# Editing a minibinder against a Rhodococcus DUF7264 domain-containing protein

Target sequence: MTAALGRTPEQIKVILSLGADFTQIIKTPENETFPVDTVVAIRFYDDPADTAHIAEWLGDVTSTQVEWRIESALADAIPDRTPFRMYVSYPEVPTLEHCWFTGRVARKQ

Starting binder: SRDHAILYLKSKDYTASLQIFKGKDYYALILRVVDKKGNEEYYAPPVGSEEQLERVKKFIESFGFDVSQTPEEILNQ

The predicted pose of the binder on its target:
């Protein structure tokens, strides 16, 4: 495994199964909160270098978590190995997005 | 790079990655924790004050990780 040089976000997989909803939660620690108007998005691309996404799944953000519950009809439309990036935008710097994770879809089915 | 870093952490019961993103007046932290069974949990707060940093460090240390470096020290490695 080649070590990542500092600018590349951690690579993970978005795991999808035919006919299953996609669910994922990101939490705050106890006594911490997400700022109001935090946006977290999973964006899918034709090519990992593209700037324009072909699909976008917005997380449902509360003060203590971000939750995705994507119905299987939508999740089934994303092909195996589709590149994705997860971006977060905190309201104090709304034009600055951080890319938390990158990777590709891994279909179980 | 001064704007992003990944720190890999290991303790008796957990492994983790801690990513630090530098904002203008805050750091965005994202912690991915994996237990011995392979279960993953994700935590993400922005940290804009010394008081918040101390609470988040204690939270990370509760998994047994040693996080003595400041965000700036980590970003400048």
């Amino acid at each position: 495994m080649t070590a990542a040089l500092g600018r590349t976000p951690e690579q993970i997989k978005v795991i999808l199964s035919l006919g299953a909803d996609f669910t994922q939660i990101i939490k705050t620690p106890e006594n911490e909160t997400f700022p109001v108007d935090t946006v977290v998005a999973i964006r899918f691309y034709d090519d990992p270098a593209d700037t324009a996404h072909i699909a976008e799944w917005l997380g449902d953000v509360t003060s203590t978590q971000v939750e995705w519950r994507i119905e299987s009809a939508l999740a089934d439309a994303i092909p195996d190995r589709t590149p994705f990036r997860m971006y977060v935008s905190y309201p104090e710097v709304p034009t600055l997005e951080h890319c938390w994770f990158t990777g590709r879809v891994a279909r179980k089915q | 790079s001064r704007d992003h870093a990944i720190l890999y952490l290991k303790s008796k019961d957990y492994t983790a990655s801690l990513q630090i993103f530098k904002g203008k007046d805050y750091y965005a932290l994202i912690l991915r924790v994996v237990d011995k069974k392979g279960n993953e949990e994700y935590y993400a707060p922005p940290v804009g004050s010394e008081e918040q940093l101390e609470r988040v460090k204690k939270f990370i240390e509760s998994f047994g990780f040693d996080v003595s470096q400041t965000p700036e020290e980590i970003l400048n490695q």

All structures and binding outcomes here are predictions drawn from modelled interfaces, not measurements.

## Step 1: Binder position 20

Problem: What follows from editing isoleucine 20 to valine, in the second strand?

Solution: Predicted affinity falls. Neither side chain makes steady contact with the target, so direct contacts do not explain the loss. The starting binder remains the parent sequence.

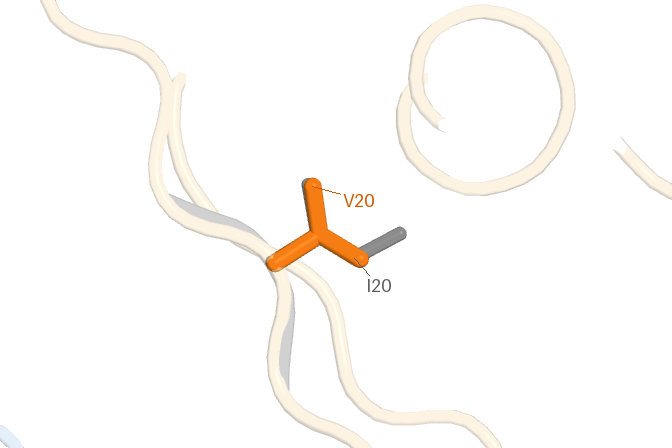
Isoleucine 20 to valine, with the old side chain gray and the new one orange; target residues, blue in close-ups, are too distant to appear. In every panel, a dashed line is a polar contact in that particular model; only those that persist from model to model count as bonds in the text.

## Step 2: Binder position 55

Problem: How does arginine 55 to tyrosine, in the helix, fare?

Solution: Predicted affinity falls sharply. Arginine forms a salt bridge with target Glu32, whereas tyrosine only rests against Asn31 and Glu32. Losing the charge pair probably costs more than the ring supplies.

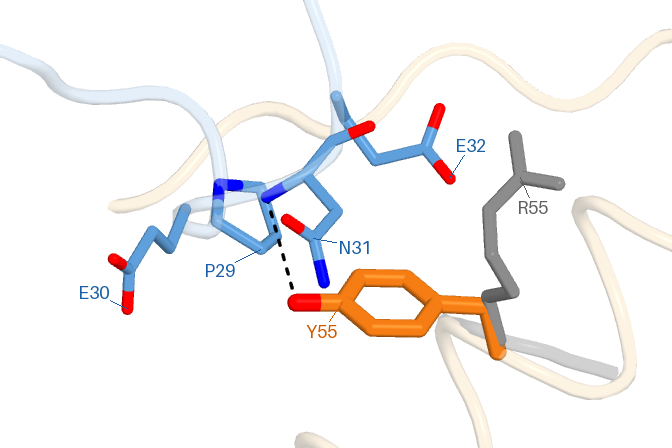
Arginine 55 to tyrosine, with target Pro29, Glu30, Asn31 and Glu32.

## Step 3: Binder position 24

Problem: Does lysine 24 to arginine, in a loop, make a difference?

Solution: Predicted affinity holds about level. Lysine leans on target Val93, while arginine only grazes Glu92, Val93, Pro94 and Leu96. Either positive side chain seems acceptable, and the parent sequence keeps lysine.

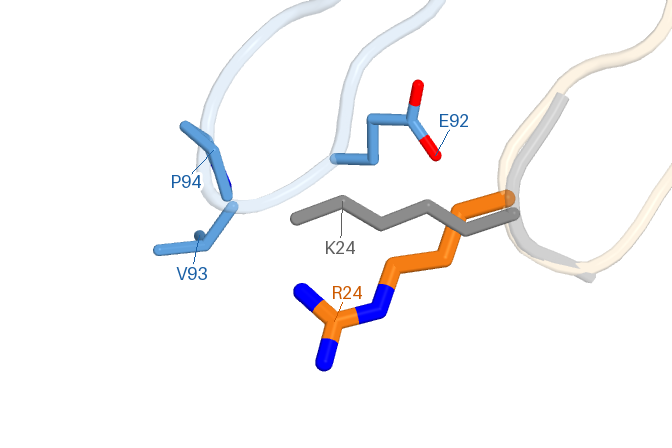
Lysine 24 to arginine, with target Glu92, Val93 and Pro94.

## Step 4: Binder position 30

Problem: What comes of isoleucine 30 to phenylalanine, in the third strand?

Solution: The design is far inferior by the computed score. Phenylalanine keeps isoleucine's contacts with target Trp100 and Phe101 and also reaches Ile26, but binder Pro46 loses target Tyr90. The ring may be too bulky for this hydrophobic patch.

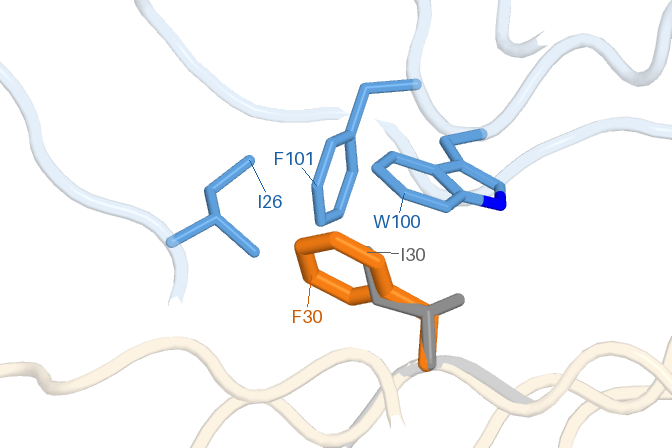
Isoleucine 30 to phenylalanine, with target Ile26, Trp100 and Phe101.

## Step 5: Binder position 4

Problem: What does histidine 4 to arginine do in the first strand?

Solution: It leaves predicted affinity essentially unchanged. Histidine hydrogen-bonds to the backbone of target Gly6; arginine instead bonds to Arg7 and the Cys99 backbone and lies against Pro9. Richer contacts bring no clear gain, so histidine stays.

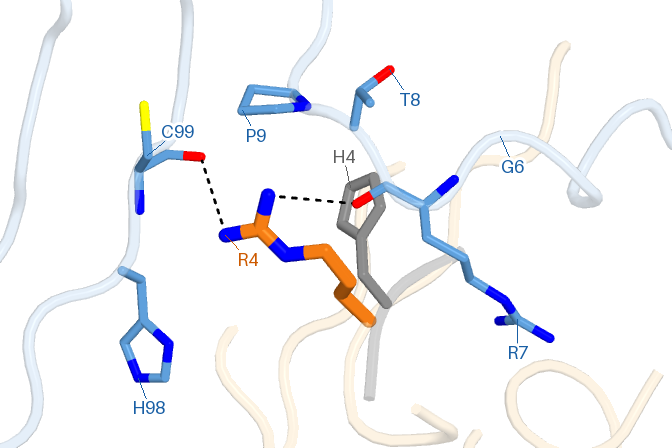
Histidine 4 to arginine, with target Gly6 through Pro9, His98 and Cys99.

## Step 6: Binder position 44

Problem: Where does alanine 44 to histidine, in the fourth strand, lead?

Solution: To a steep fall in predicted affinity. Like alanine, histidine pairs backbones with target Lys27 and touches Phe34 and Trp100. It adds a hydrogen bond to Tyr90, but binder Pro46 loses target Pro35 and Tyr90, which suggests crowding.

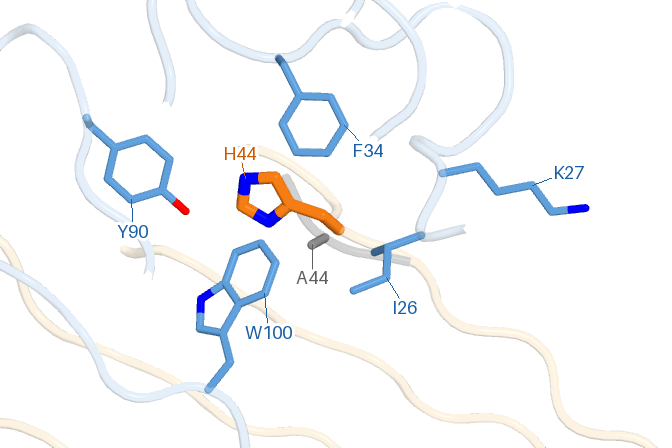
Alanine 44 to histidine, with target Ile26, Lys27, Phe34, Tyr90 and Trp100.

## Step 7: Binder position 44

Problem: What about alanine 44 to methionine?

Solution: The result is inferior by the computed score. Methionine preserves alanine's contacts and extends to target Tyr90. A flexible, nonpolar chain may suit these aromatic residues better than histidine does, yet still take up too much room.

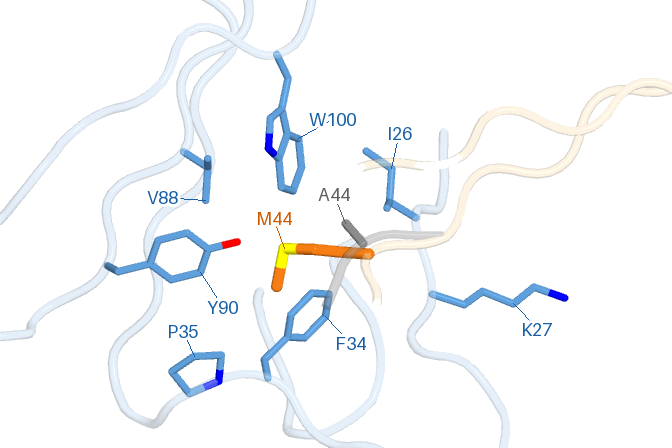
Alanine 44 to methionine, with target Phe34, Tyr90, Trp100 and their neighbours.

## Step 8: Binder position 44

Problem: And alanine 44 to glutamate?

Solution: Predicted affinity falls heavily. The modelled complex is too uncertain for its contacts to be read. Glutamate would plausibly bring both excess bulk and a buried charge to the space beside target Phe34 and Trp100.

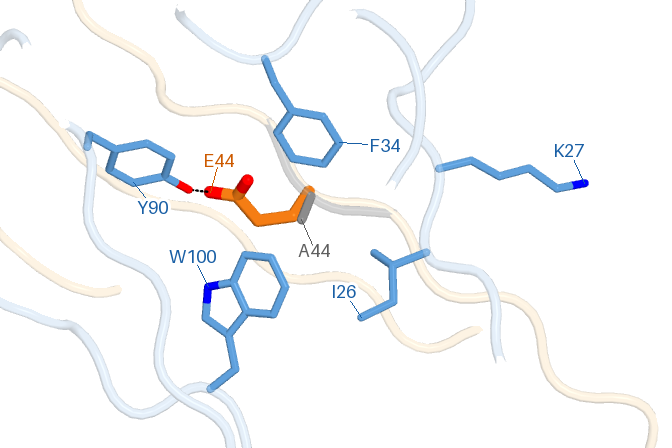
Alanine 44 to glutamate, with target Ile26, Lys27, Phe34, Tyr90 and Trp100.

## Step 9: Binder position 23

Problem: How does the loop respond to glycine 23 to aspartate?

Solution: Predicted affinity falls. Glycine only brushes target Leu96 and His98. Aspartate settles against Leu96, while binder Tyr26 loses its contact with target Tyr90 and its hydrogen bond to His98. The loop may need glycine's backbone freedom to position Tyr26.

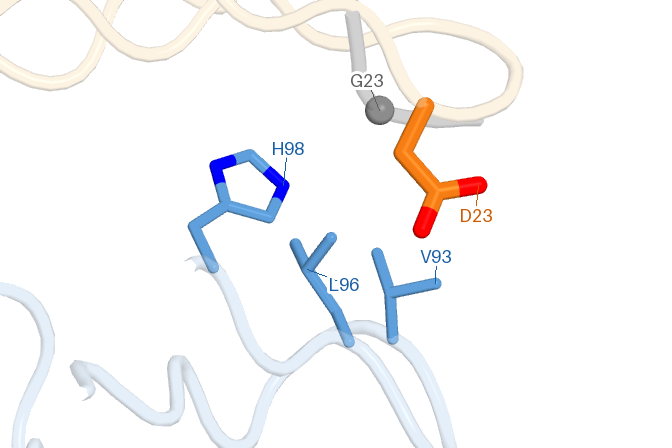
Glycine 23 to aspartate, with target Val93, Leu96 and His98.

## Step 10: Binder position 42

Problem: What is the effect of tyrosine 42 to isoleucine, in the fourth strand?

Solution: The designs are comparable by the computed score. Isoleucine gives up target Gln24 but retains Ile26, Phe101 and the backbone pairing with Lys27. Hydrophobic cover appears sufficient without a ring. The parent sequence keeps tyrosine.

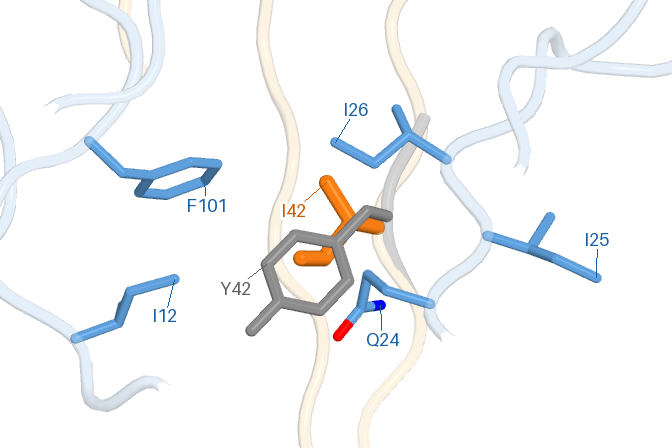
Tyrosine 42 to isoleucine, with target Ile12, Gln24, Ile25, Ile26 and Phe101.

## Step 11: Binder position 42

Problem: How does tyrosine 42 to glutamate compare?

Solution: Here predicted affinity falls. Glutamate hydrogen-bonds to target Gln24 and keeps Ile26 and the backbone pairing, but no longer touches Phe101. A charged group probably covers this greasy surface less well than tyrosine or isoleucine.

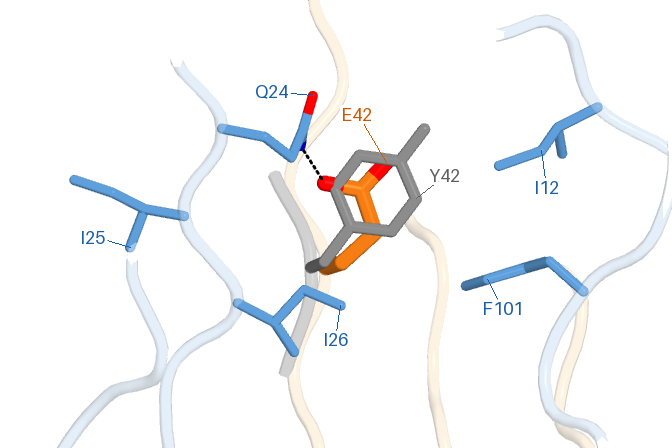
Tyrosine 42 to glutamate, with target Ile12, Gln24, Ile25, Ile26 and Phe101.

## Step 12: Binder position 19

Problem: What happens with glutamine 19 to leucine, in the second strand?

Solution: The edit is greatly inferior by the computed score. Glutamine hydrogen-bonds to the backbones of target Glu10 and Trp100, linking distant parts of that chain. Leucine merely touches Trp100, likely leaving those backbone groups without partners.

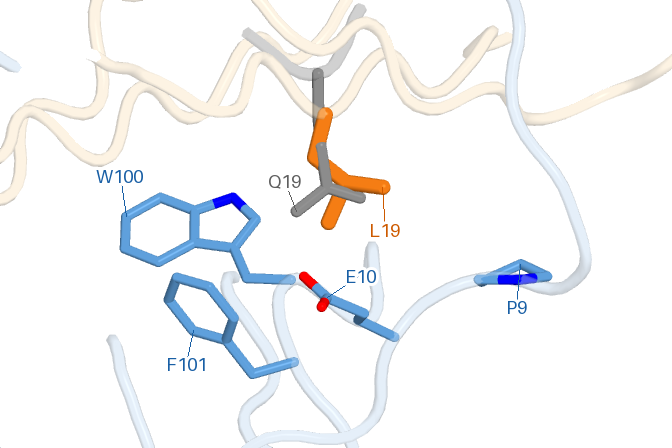
Glutamine 19 to leucine, with target Pro9, Glu10, Trp100 and Phe101.

## Step 13: Binder position 55

Problem: What results from arginine 55 to lysine?

Solution: Predicted affinity falls, though less than with tyrosine. The salt bridge to target Glu32 survives, but binder Pro46 loses target Pro35 and Tyr90. Charge seems only part of the requirement; arginine's reach and broad tip may also matter.

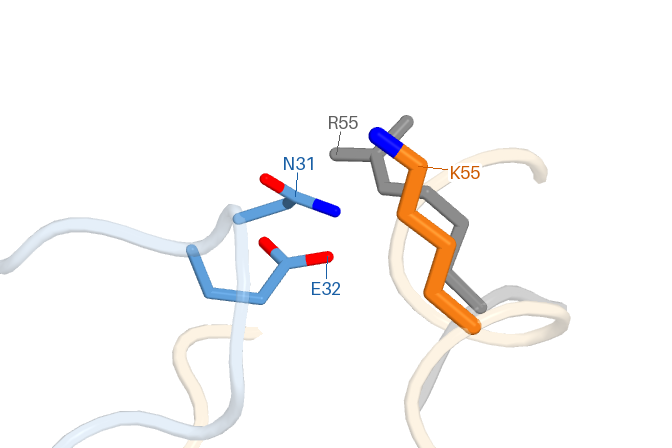
Arginine 55 to lysine, with target Asn31 and Glu32.

## Step 14: Binder position 28

Problem: What follows from alanine 28 to serine, in the third strand?

Solution: Predicted affinity rises. Serine keeps alanine's contact with target Tyr90 and adds a hydrogen bond to Trp100, although binder Tyr26 loses its bond to target His98. The hydroxyl probably helps by supplying a polar partner with little added bulk. This design becomes the parent sequence.

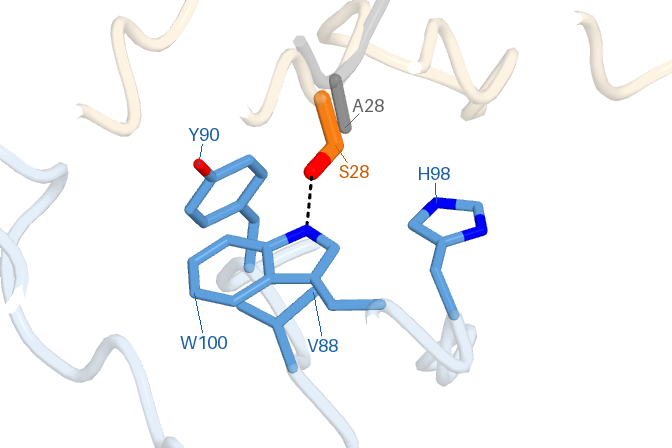
Alanine 28 to serine, with target Val88, Tyr90, His98 and Trp100.

## Step 15: Binder position 43

Problem: With Ser28 in place, how does tyrosine 43 to tryptophan fare in the fourth strand?

Solution: It is superior by the computed score. Tyrosine lies against target Lys27, while tryptophan spreads across Lys27, Thr28 and Pro29. The broader ring seems to outweigh a lost salt bridge between binder Glu41 and target Lys27. Trp43 joins the parent sequence.

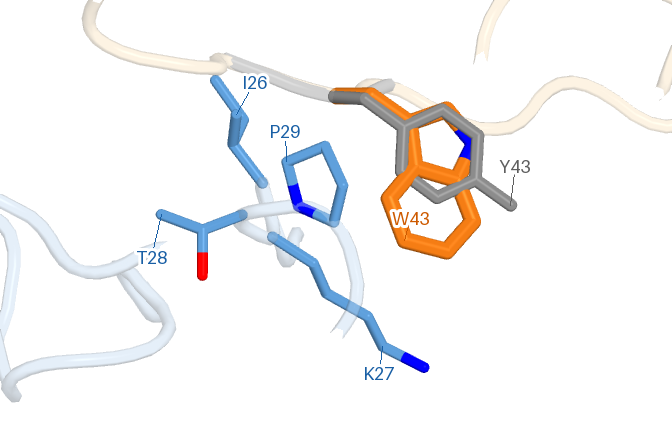
Tyrosine 43 to tryptophan, with target Ile26, Lys27, Thr28 and Pro29.

## Step 16: Binder position 45

Problem: What does proline 45 to threonine do, further along that strand?

Solution: Predicted affinity rises. Both residues touch target Pro29, so the local contact does not explain it. Elsewhere, binder Lys22 and Tyr26 gain hydrogen bonds to target His98 and Glu92 respectively, and binder Asp25 no longer sits near the like-charged Glu92. Threonine, which suits strands, may let the sheet settle differently. The edit is carried forward.

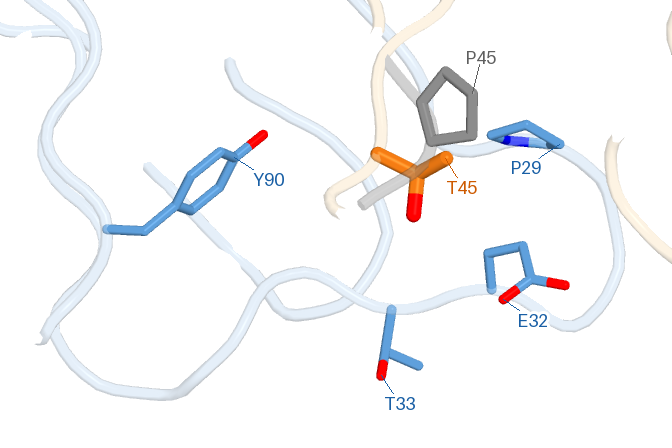
Proline 45 to threonine, with target Pro29, Glu32, Thr33 and Tyr90.

## Step 17: Binder position 8

Problem: Does tyrosine 8 to arginine, in the first strand, matter?

Solution: Predicted affinity stays much the same. Tyrosine skims target Met1 and Thr2, whereas arginine forms a salt bridge with Glu10. Binder Arg32 already pairs with that glutamate in the starting design, so another partner may add little. Tyrosine stays.

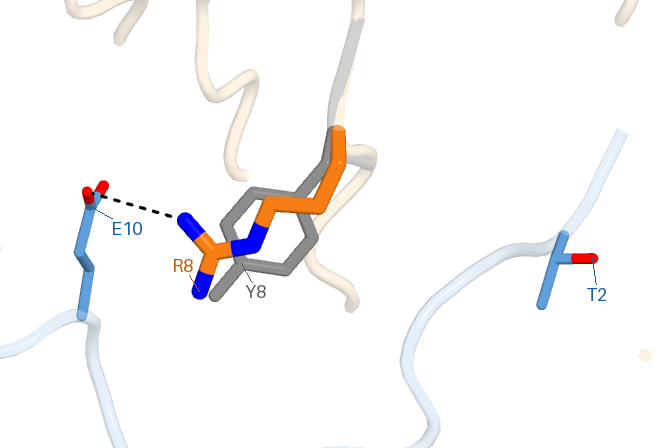
Tyrosine 8 to arginine, with target Thr2 and Glu10.

## Step 18: Binder position 46

Problem: What comes of proline 46 to lysine, in the fourth strand?

Solution: By the computed score, it is roughly a tie. Lysine touches target Pro35 and Tyr90 as proline does, presumably through its carbon chain. Hydrogen bonds gained by binder Tyr26 and Ser28 may offset those lost by Lys22 and Lys24. The parent sequence keeps proline.

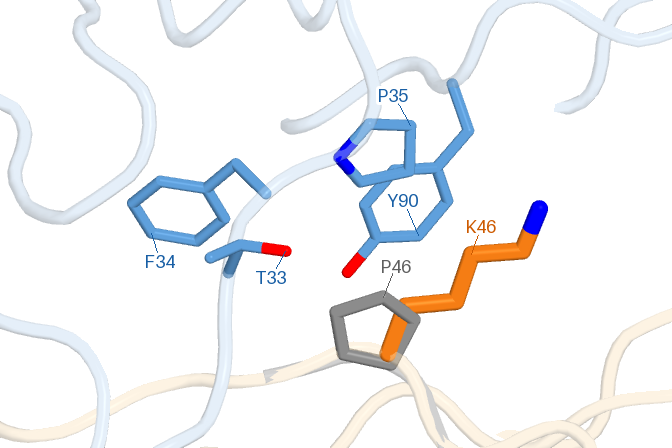
Proline 46 to lysine, with target Thr33, Phe34, Pro35 and Tyr90.

## The resulting design

The best design combines alanine 28 to serine, tyrosine 43 to tryptophan and proline 45 to threonine. Its predicted affinity is far above the starting binder's, and its interface is modelled with confidence.

Final binder: SRDHAILYLKSKDYTASLQIFKGKDYYSLILRVVDKKGNEEYWATPVGSEEQLERVKKFIESFGFDVSQTPEEILNQ

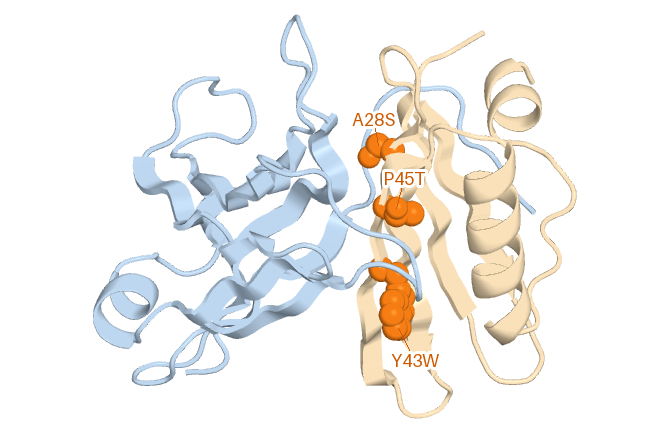
The final complex, with the target pale blue, the binder pale orange and the changed side chains as orange spheres.

## What this target wants

The predictions favor a binder strand that pairs with the backbone of target Lys27 through positions 42 and 44. Along it, they favor a hydrophobic side chain at 42, a broad tryptophan at 43, a small alanine at 44 and threonine over proline at 45. Binder Phe21 and Ile30 cover the patch around target Trp100, with isoleucine preferred to phenylalanine at 30.

The favored polar contacts are specific: binder Gln19 to the backbones of target Glu10 and Trp100, binder Ser28 to target Trp100, and binder Arg55 to target Glu32. Glycine at 23 and isoleucine at 20 are also worth keeping, while positions 4, 8, 24 and 46 tolerate the positive side chains tried.

The predictions discourage added bulk at 30 and 44, negative charge at 23, 42 and 44, and replacing Gln19 with leucine or Arg55 with tyrosine or lysine. New contacts alone do not assure higher predicted affinity, especially when neighbouring ones are lost.